Editing a nanobody against a helix-turn-helix regulator

The target is a helix-turn-helix transcriptional regulator from a Saprospiraceae bacterium, or possibly one domain of it: MNLDTISTREKQVLYLLANEYRTDEIADKLFISPHTVISHRRHLLEKLNVRNTAGMVRVAFECGLLRIPVFARDPYS

The starting binder is a nanobody of 115 residues: QVQLQESGGGLVQAGGSLRLSCAASGSISSTYNMTWYRQAPGKQREWVATMLWFDLALYASSVEGRFTLSRDNAKNTVYLQMNSLKPEDTAVYYCNLTQGSGEYWGQGTQVTVSS

Predicted complex (target, then binder):
């Protein structure tokens, strides 16, 4: 799978989904509408040929989009 | 082999600004992530901000809105613009680079914010 077929915005959405952010939280963080987040998610499912977010995360690790340790979370939450 | 060189620390009045740089040299992949941590005397090191290789910047809640990351890919350099500085921001700031070949640390740069 070629990472160049995944847009920069799609990579950002995928990462935030993998960090358990909800659609509204992703929309706020990226300064886009929730509708746009949903569209990015749908495109990710199609481009990665996976059925759900668990599949997205698995493929993201396999292709090197995500690496361990990969998550930075706010320790104040 | 990766070497990190931090710069831009110093002494500044509360409310002021500083810009930190972390320049990476050596065998740098195009998919590196760069993270800033800070450590005040007697405290645990805390995460400040991360620039992911696909241009997503993430911030600790204590700095969000005041600190901004940017990246110059031609120079393999990540900048931390620190505005509206508070005495609580006083610490040694460390940059950290991760890529497929491992994890690397800078030596740190001192930031001191006086009231």
């Amino acid at each position: 799978m070629n990472l160049d077929t995944i847009s920069t915005r799609e990579k950002q959405v995928l990462y935030l989904l993998a960090n358990e952010y909800r659609t509204d939280e992703i929309a706020d963080k990226l300064f886009i509408s929730p509708h746009t987040v949903i569209s990015h998610r749908r495109h990710l499912l199609e481009k990665l040929n996976v059925r759900n977010t668990a599949g997205m995360v698995r493929v993201a690790f396999e292709c090197g989009l995500l690496r361990i340790p990969v998550f930075a979370r706010d320790p104040y939450s | 082999q990766v070497q990190l060189q931090e710069s831009g620390g110093g002494l500044v009045q509360a409310g002021g600004s500083l810009r930190l740089s972390c320049a990476a040299s050596g065998s740098i992949s195009s998919t590196y992530n760069m993270t800033w941590y800070r450590q005040a005397p007697g405290k645990q090191r805390e995460w400040v901000a991360t620039m992911l290789w696909f241009d997503l910047a993430l911030y600790a809640s204590s700095v969000e809105g005041r600190f901004t990351l940017s990246r110059d890919n031609a120079k393999n350099t990540v900048y931390l613009q620190m505005n509206s500085l508070k005495p609580e921001d006083t610490a040694v700031y460390y940059c950290n680079l991760t890529q497929g070949s491992g994890e690397y640390w800078g030596q740190g740069t001192q930031v001191t914010v006086s009231s």

The site on the target comprises L3, T8, K11, Q12, Y15, L16, K29, L30 and P69 in helices, and G64, L65, L66, R67 and R73 in loops. Numbering runs sequentially along each chain, not by an antibody scheme. All structures and binding effects here are computed, and none is measured.

Each mutant is made from, and compared with, the best binder so far, called the working design. At first this is the starting nanobody, which the model cannot place reliably on the target.

What happens when the binder takes Y32W in its first binding loop, CDR1, and F54L in its second, CDR2? The result is a predicted loss. One aromatic side chain grows and another becomes aliphatic, but neither binder has a dependable placement, so contacts cannot explain why.

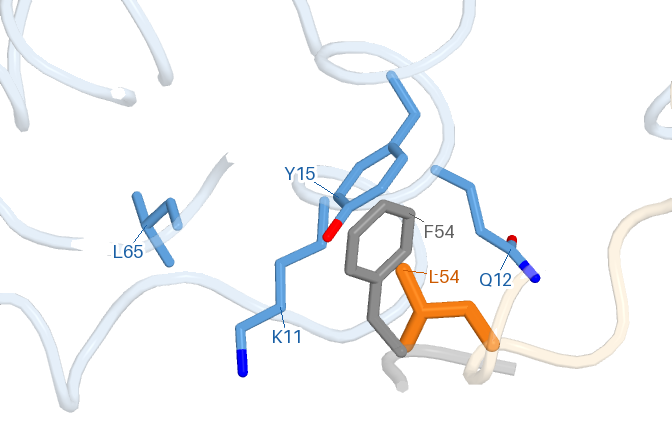
Binder edit F54L is shown with target K11, Q12, Y15 and L65, with the old side chain gray, the new one orange and target residues blue. Each close-up shows one of several predicted models, with close polar atoms joined by dashes; the text goes by what most predictions agree on, which may be fewer bonds.

Does Y32W fare differently alongside T31A in CDR1 and G100R in CDR3? The predicted effect is again negative, and the binder's position stays uncertain. Both mutants carry Y32W, but neither tests it alone.

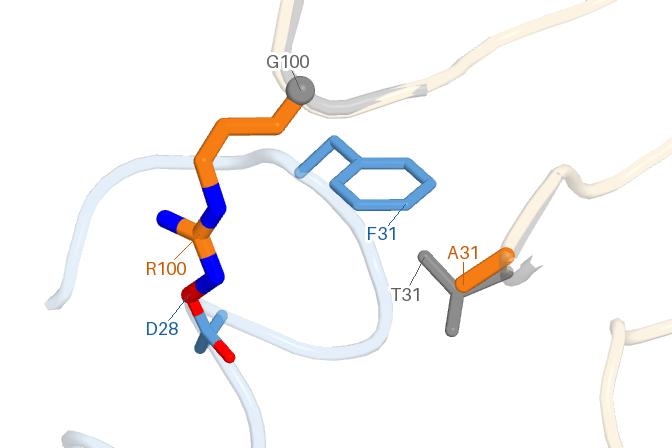
Edits G100R and T31A appear with target D28 and F31, the old binder overlaid on the new placement.

What about D55N in CDR2 with Q99H in CDR3? This mutant is less likely to bind, by the model. It gives up a negative charge and adds an imidazole ring, with no trustworthy interface in which to judge either change.

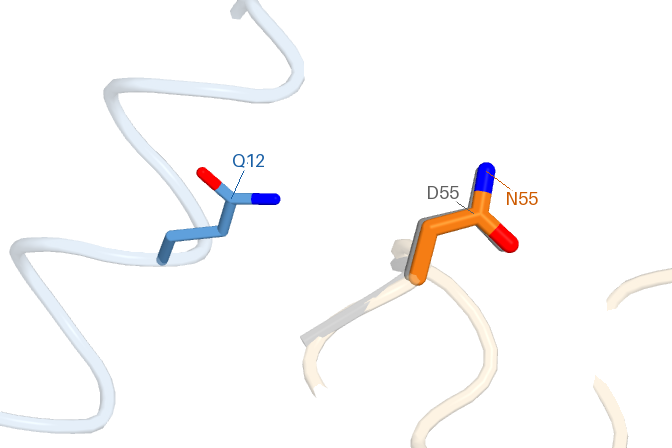
Edit D55N is shown with target Q12.

How do two bulkier CDR2 residues, T50F and L52W, do with Q99E in CDR3? Together they are predicted to be harmful. Large rings can bury a lot of surface when they have somewhere to fit, but no clear binding arrangement emerges here.

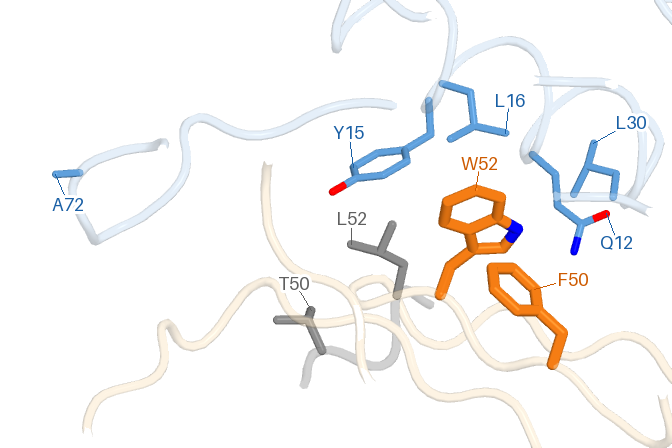
Edits L52W and T50F are drawn with target Q12, Y15, L16, L30 and A72.

What follows from the milder pair T31S and L58F? A predicted loss follows. Binder position 31 keeps its hydroxyl and position 58 stays hydrophobic, and the docking remains too doubtful to suggest a cause.

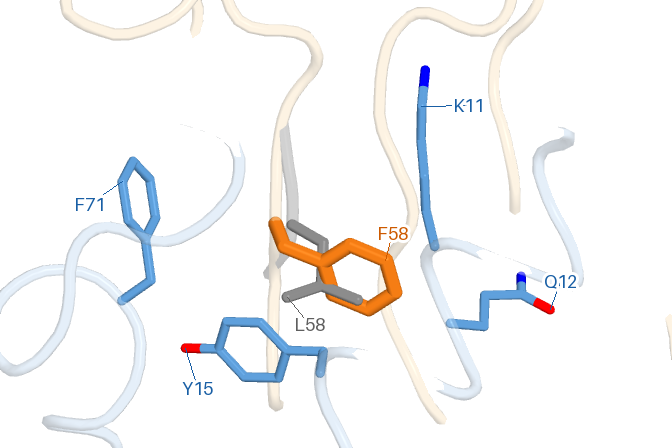
Edit L58F appears with target K11, Q12, Y15 and F71, the old binder overlaid on the new placement.

What if three neighbors in CDR2 change at once, as W53M, F54L and D55N? The predicted effect is negative. The loop sheds two aromatic side chains and a charge, and the model still cannot say where it sits.

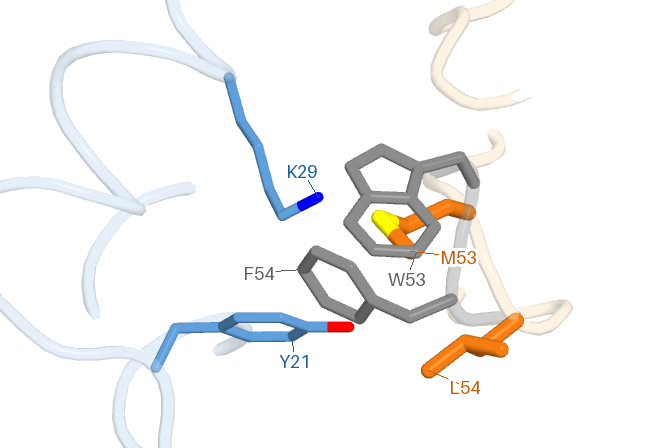
Edits F54L and W53M appear with target Y21 and K29, the old binder overlaid on the new placement.

And if the binder's side chains shrink, with Y32V, F54Q and L58A? Binding becomes less likely, by the model. There is less nonpolar surface to bury, though no reliable contacts link that to the result. The starting nanobody remains the working design.

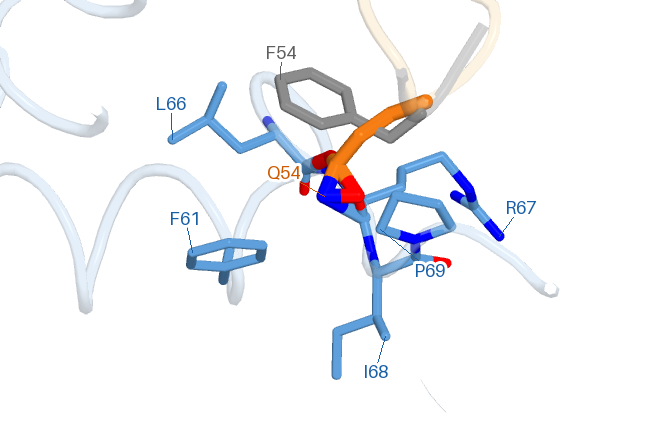
Edit F54Q appears with target F61, L66, R67, I68 and P69, the old binder overlaid on the new placement.

What do T31V and N33D in CDR1 do together with G100L in CDR3? They bring a predicted gain, and all three enter the working design. The binder now has a credible position, in which its D33 forms a salt bridge with target R67, while its V31 and L100 make no consistent contact. A carboxylate suits arginine in both charge and hydrogen bonding, so N33D is the likeliest contributor, although it is not tested alone.

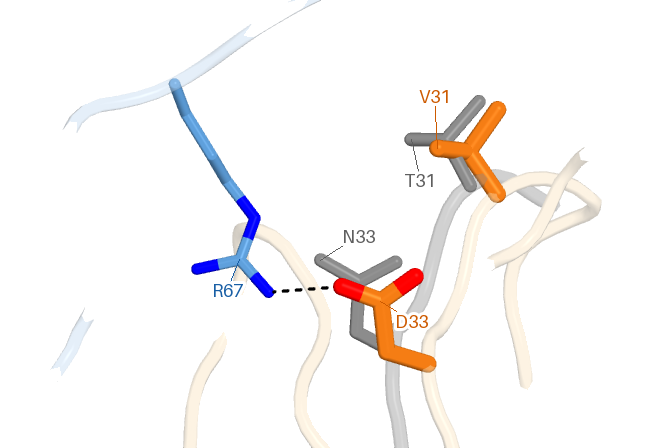
Edits N33D and T31V are shown with target R67.

How does this design respond to F54S and L58Y in CDR2? The predicted loss is large. Beforehand, binder F54 lies against target K11, Q12 and Y15 and hydrogen-bonds to Q12 through its backbone, while binder L58 rests on Y15. Afterward, the binder has no dependable placement. Serine is too small to cover the surface that a phenyl ring does, which may explain the loss, though the larger residue at 58 could also matter.

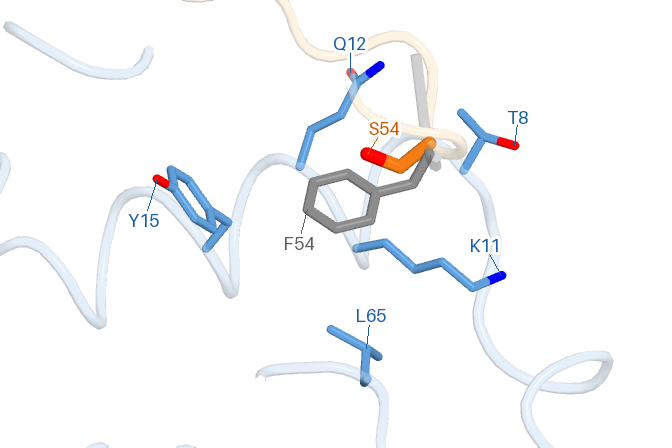
Edit F54S appears with target T8, K11, Q12, Y15 and L65, the mutant overlaid on the earlier placement.

What comes of replacing two CDR2 leucines, with L56Y and L58D? The predicted effect is positive, and both edits are kept. Binder L56 touches target Y15 and L16, whereas the larger Y56 also reaches Q12 and L30. Binder D58 stays against target Y15 and adds a hydrogen bond to it, which a leucine side chain cannot make.

The binder also shifts. Its W53 gains a hydrogen bond to the backbone of target L65 and its F54 meets target L66, while the backbones of its F54 and D55 lose their bonds to target Q12. Broader packing and the new bonds plausibly outweigh those losses.

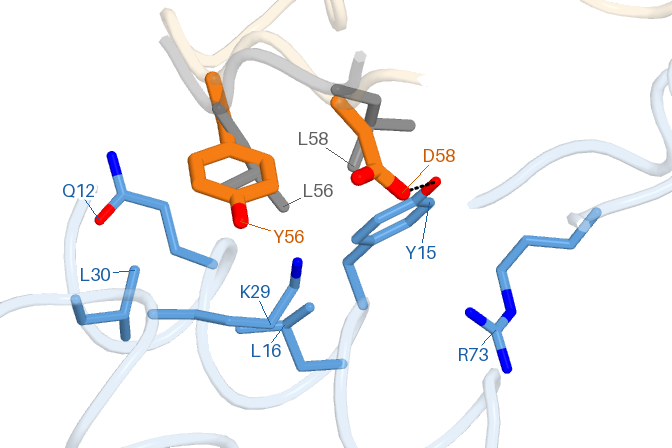
Edits L56Y and L58D are drawn with target Q12, Y15, L16, K29, L30 and R73.

Where do D33G and F54Y lead? They are predicted to be very harmful, and the binder's position becomes uncertain. Glycine cannot make the salt bridge from binder D33 to target R67. Tyrosine adds a hydroxyl to a ring already fitted against target K11, Q12, Y15 and L66, where room may be short. Either edit could be responsible.

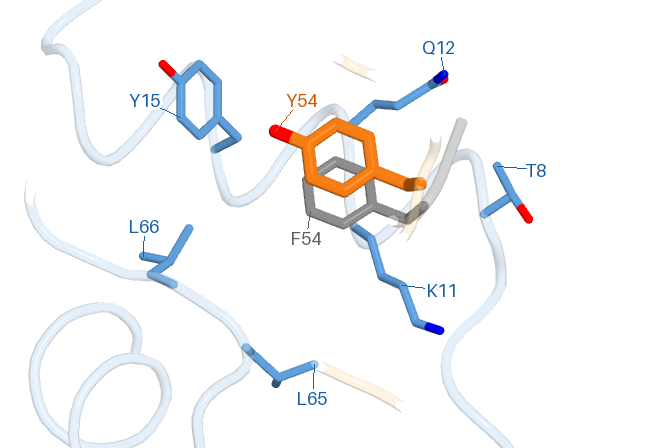
Edit F54Y is shown with target T8, K11, Q12, Y15, L65 and L66.

What if D58L and L100G restore two starting residues? The mutant is much less likely to bind, by the model, and no longer docks convincingly. Binder L100 only grazes target R67, whereas binder D58 hydrogen-bonds to target Y15, so suspicion falls on D58L. Yet an earlier working design docks with L58, so any need for aspartate may depend on its neighbors, such as binder Y56.

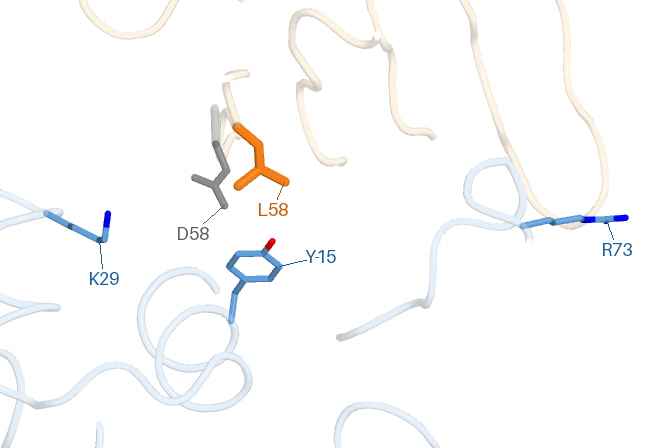
Edit D58L is shown with target Y15, K29 and R73.

And if L100G is paired with V31N instead? This pair is predicted to be helpful and joins the working design. Binder V31 only brushes target L3, G64 and R67, but N31 makes a backbone hydrogen bond to R67. Binder position 100 remains at the fringe of R67, and the backbone bonds from binder F54 and D55 to target Q12 return. Since the new bonds use the backbone, the edits may act by letting the loops settle differently. The result also strengthens the suspicion about D58L in the previous mutant.

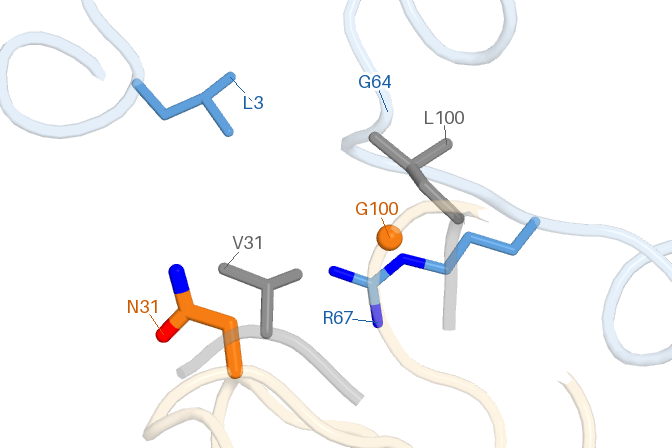
Edits V31N and L100G are drawn with target L3, G64 and R67.

What is the effect of N31I, D33N and D58R together? It is a large predicted loss, leaving no reliable interface. In the working design, binder N31 and D33 engage target R67, and binder D58 engages target Y15. Asparagine resembles aspartate in shape but lacks the charge for a salt bridge, and arginine at 58 is longer and opposite in charge. Both attachment points may be disturbed, but the three effects cannot be separated.

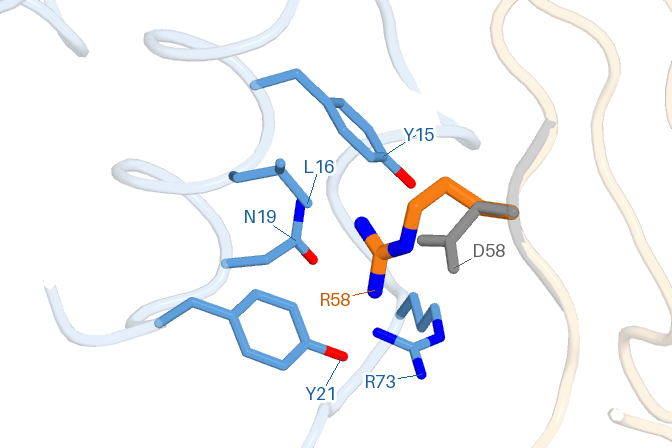
Edit D58R appears with target Y15, L16, N19, Y21 and R73, the mutant overlaid on the earlier placement.

How do the conservative edits L52F, F54Y and Q99N fare? Their predicted effect is strongly negative. Binder F52 still meets target Y15, and binder position 99 still only skims target R67, but the binder shifts. Its Y54 keeps the contacts with target K11, Q12 and Y15, including the backbone bond, while losing L65 and L66. Binder W53, though unedited, loses its packing against target L3 and its bond to the L65 backbone. Extra bulk at 52 or the hydroxyl at 54 may move CDR2 away from these leucines.

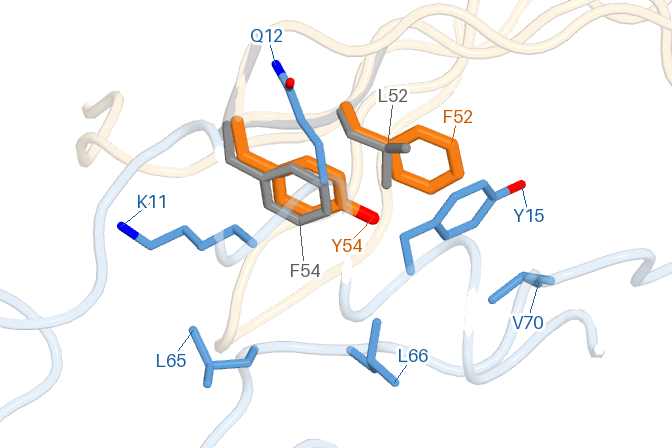
Edits F54Y and L52F are drawn with target K11, Q12, Y15, L65, L66 and V70.

What about F54T in CDR2 with E103V in CDR3? Binding is far less likely, by the model, and the placement becomes doubtful. Binder E103 has only a glancing contact with target P69, whereas binder F54 spans target K11, Q12, Y15, L65 and L66. A short, polar threonine probably cannot fill that space, although E103V may share the blame.

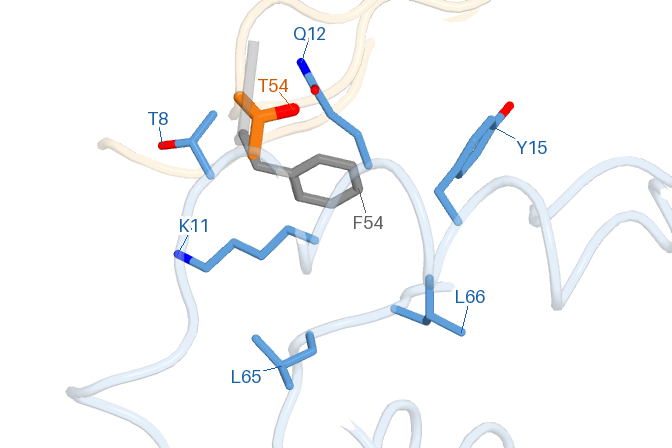
Edit F54T is shown with target T8, K11, Q12, Y15, L65 and L66.

What happens when CDR2 takes L52G, W53Y and Y56L? A large predicted loss results, with no clear docking. In the working design, binder L52 rests on target Y15, binder W53 on target L3, K11 and L65, and binder Y56 on target Q12, Y15, L16 and L30. Each replacement is smaller, so packing probably thins across the loop, and the hydrogen bond from binder W53 may go too.

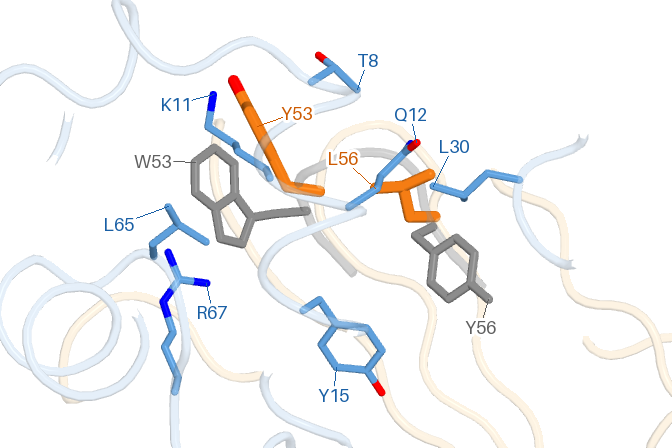
Edits W53Y and Y56L appear with target T8, K11, Q12, Y15, L30, L65 and R67, the mutant overlaid on the earlier placement.

The best design overall carries T31N, N33D, L56Y and L58D, with position 100 back at glycine. It shows a large predicted gain over the start, and confidence in its modelled interface is moderate.

Its sequence is: QVQLQESGGGLVQAGGSLRLSCAASGSISSNYDMTWYRQAPGKQREWVATMLWFDYADYASSVEGRFTLSRDNAKNTVYLQMNSLKPEDTAVYYCNLTQGSGEYWGQGTQVTVSS

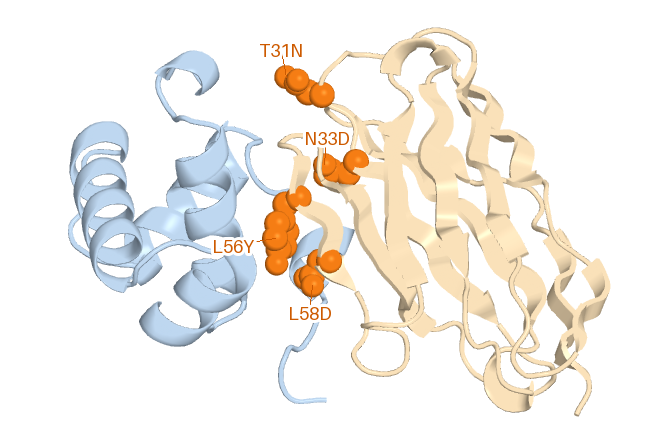
The whole final complex is shown with the target pale blue, the binder pale orange and the side chains that differ from the start as orange spheres.

For this target, the predictions favor an aromatic CDR2 flanked by polar contacts. Binder W53, F54 and Y56 cover the target's leucines and the helical face bearing K11, Q12 and Y15, while the backbones of binder F54 and D55 bond to Q12. Target Y15 is also met by a hydrophobic leucine at binder position 52 and a hydrogen-bonding aspartate at 58. In CDR1, the favored arrangement holds target R67 with an acidic side chain at 33 and a backbone bond from N31. The framework adds binder W47 against target R73 and a salt bridge from binder E64 to target K29, though no edit tests either.

The predictions disfavor mutants that remove the acid at binder position 33 or 58, shrink the packing residues of CDR2, or replace F54, even with tyrosine. Because these edits all come in combinations, the advice applies most firmly to the pattern as a whole: keep phenylalanine at 54 amid large rings at 53 and 56, with short acidic side chains facing target R67 and Y15.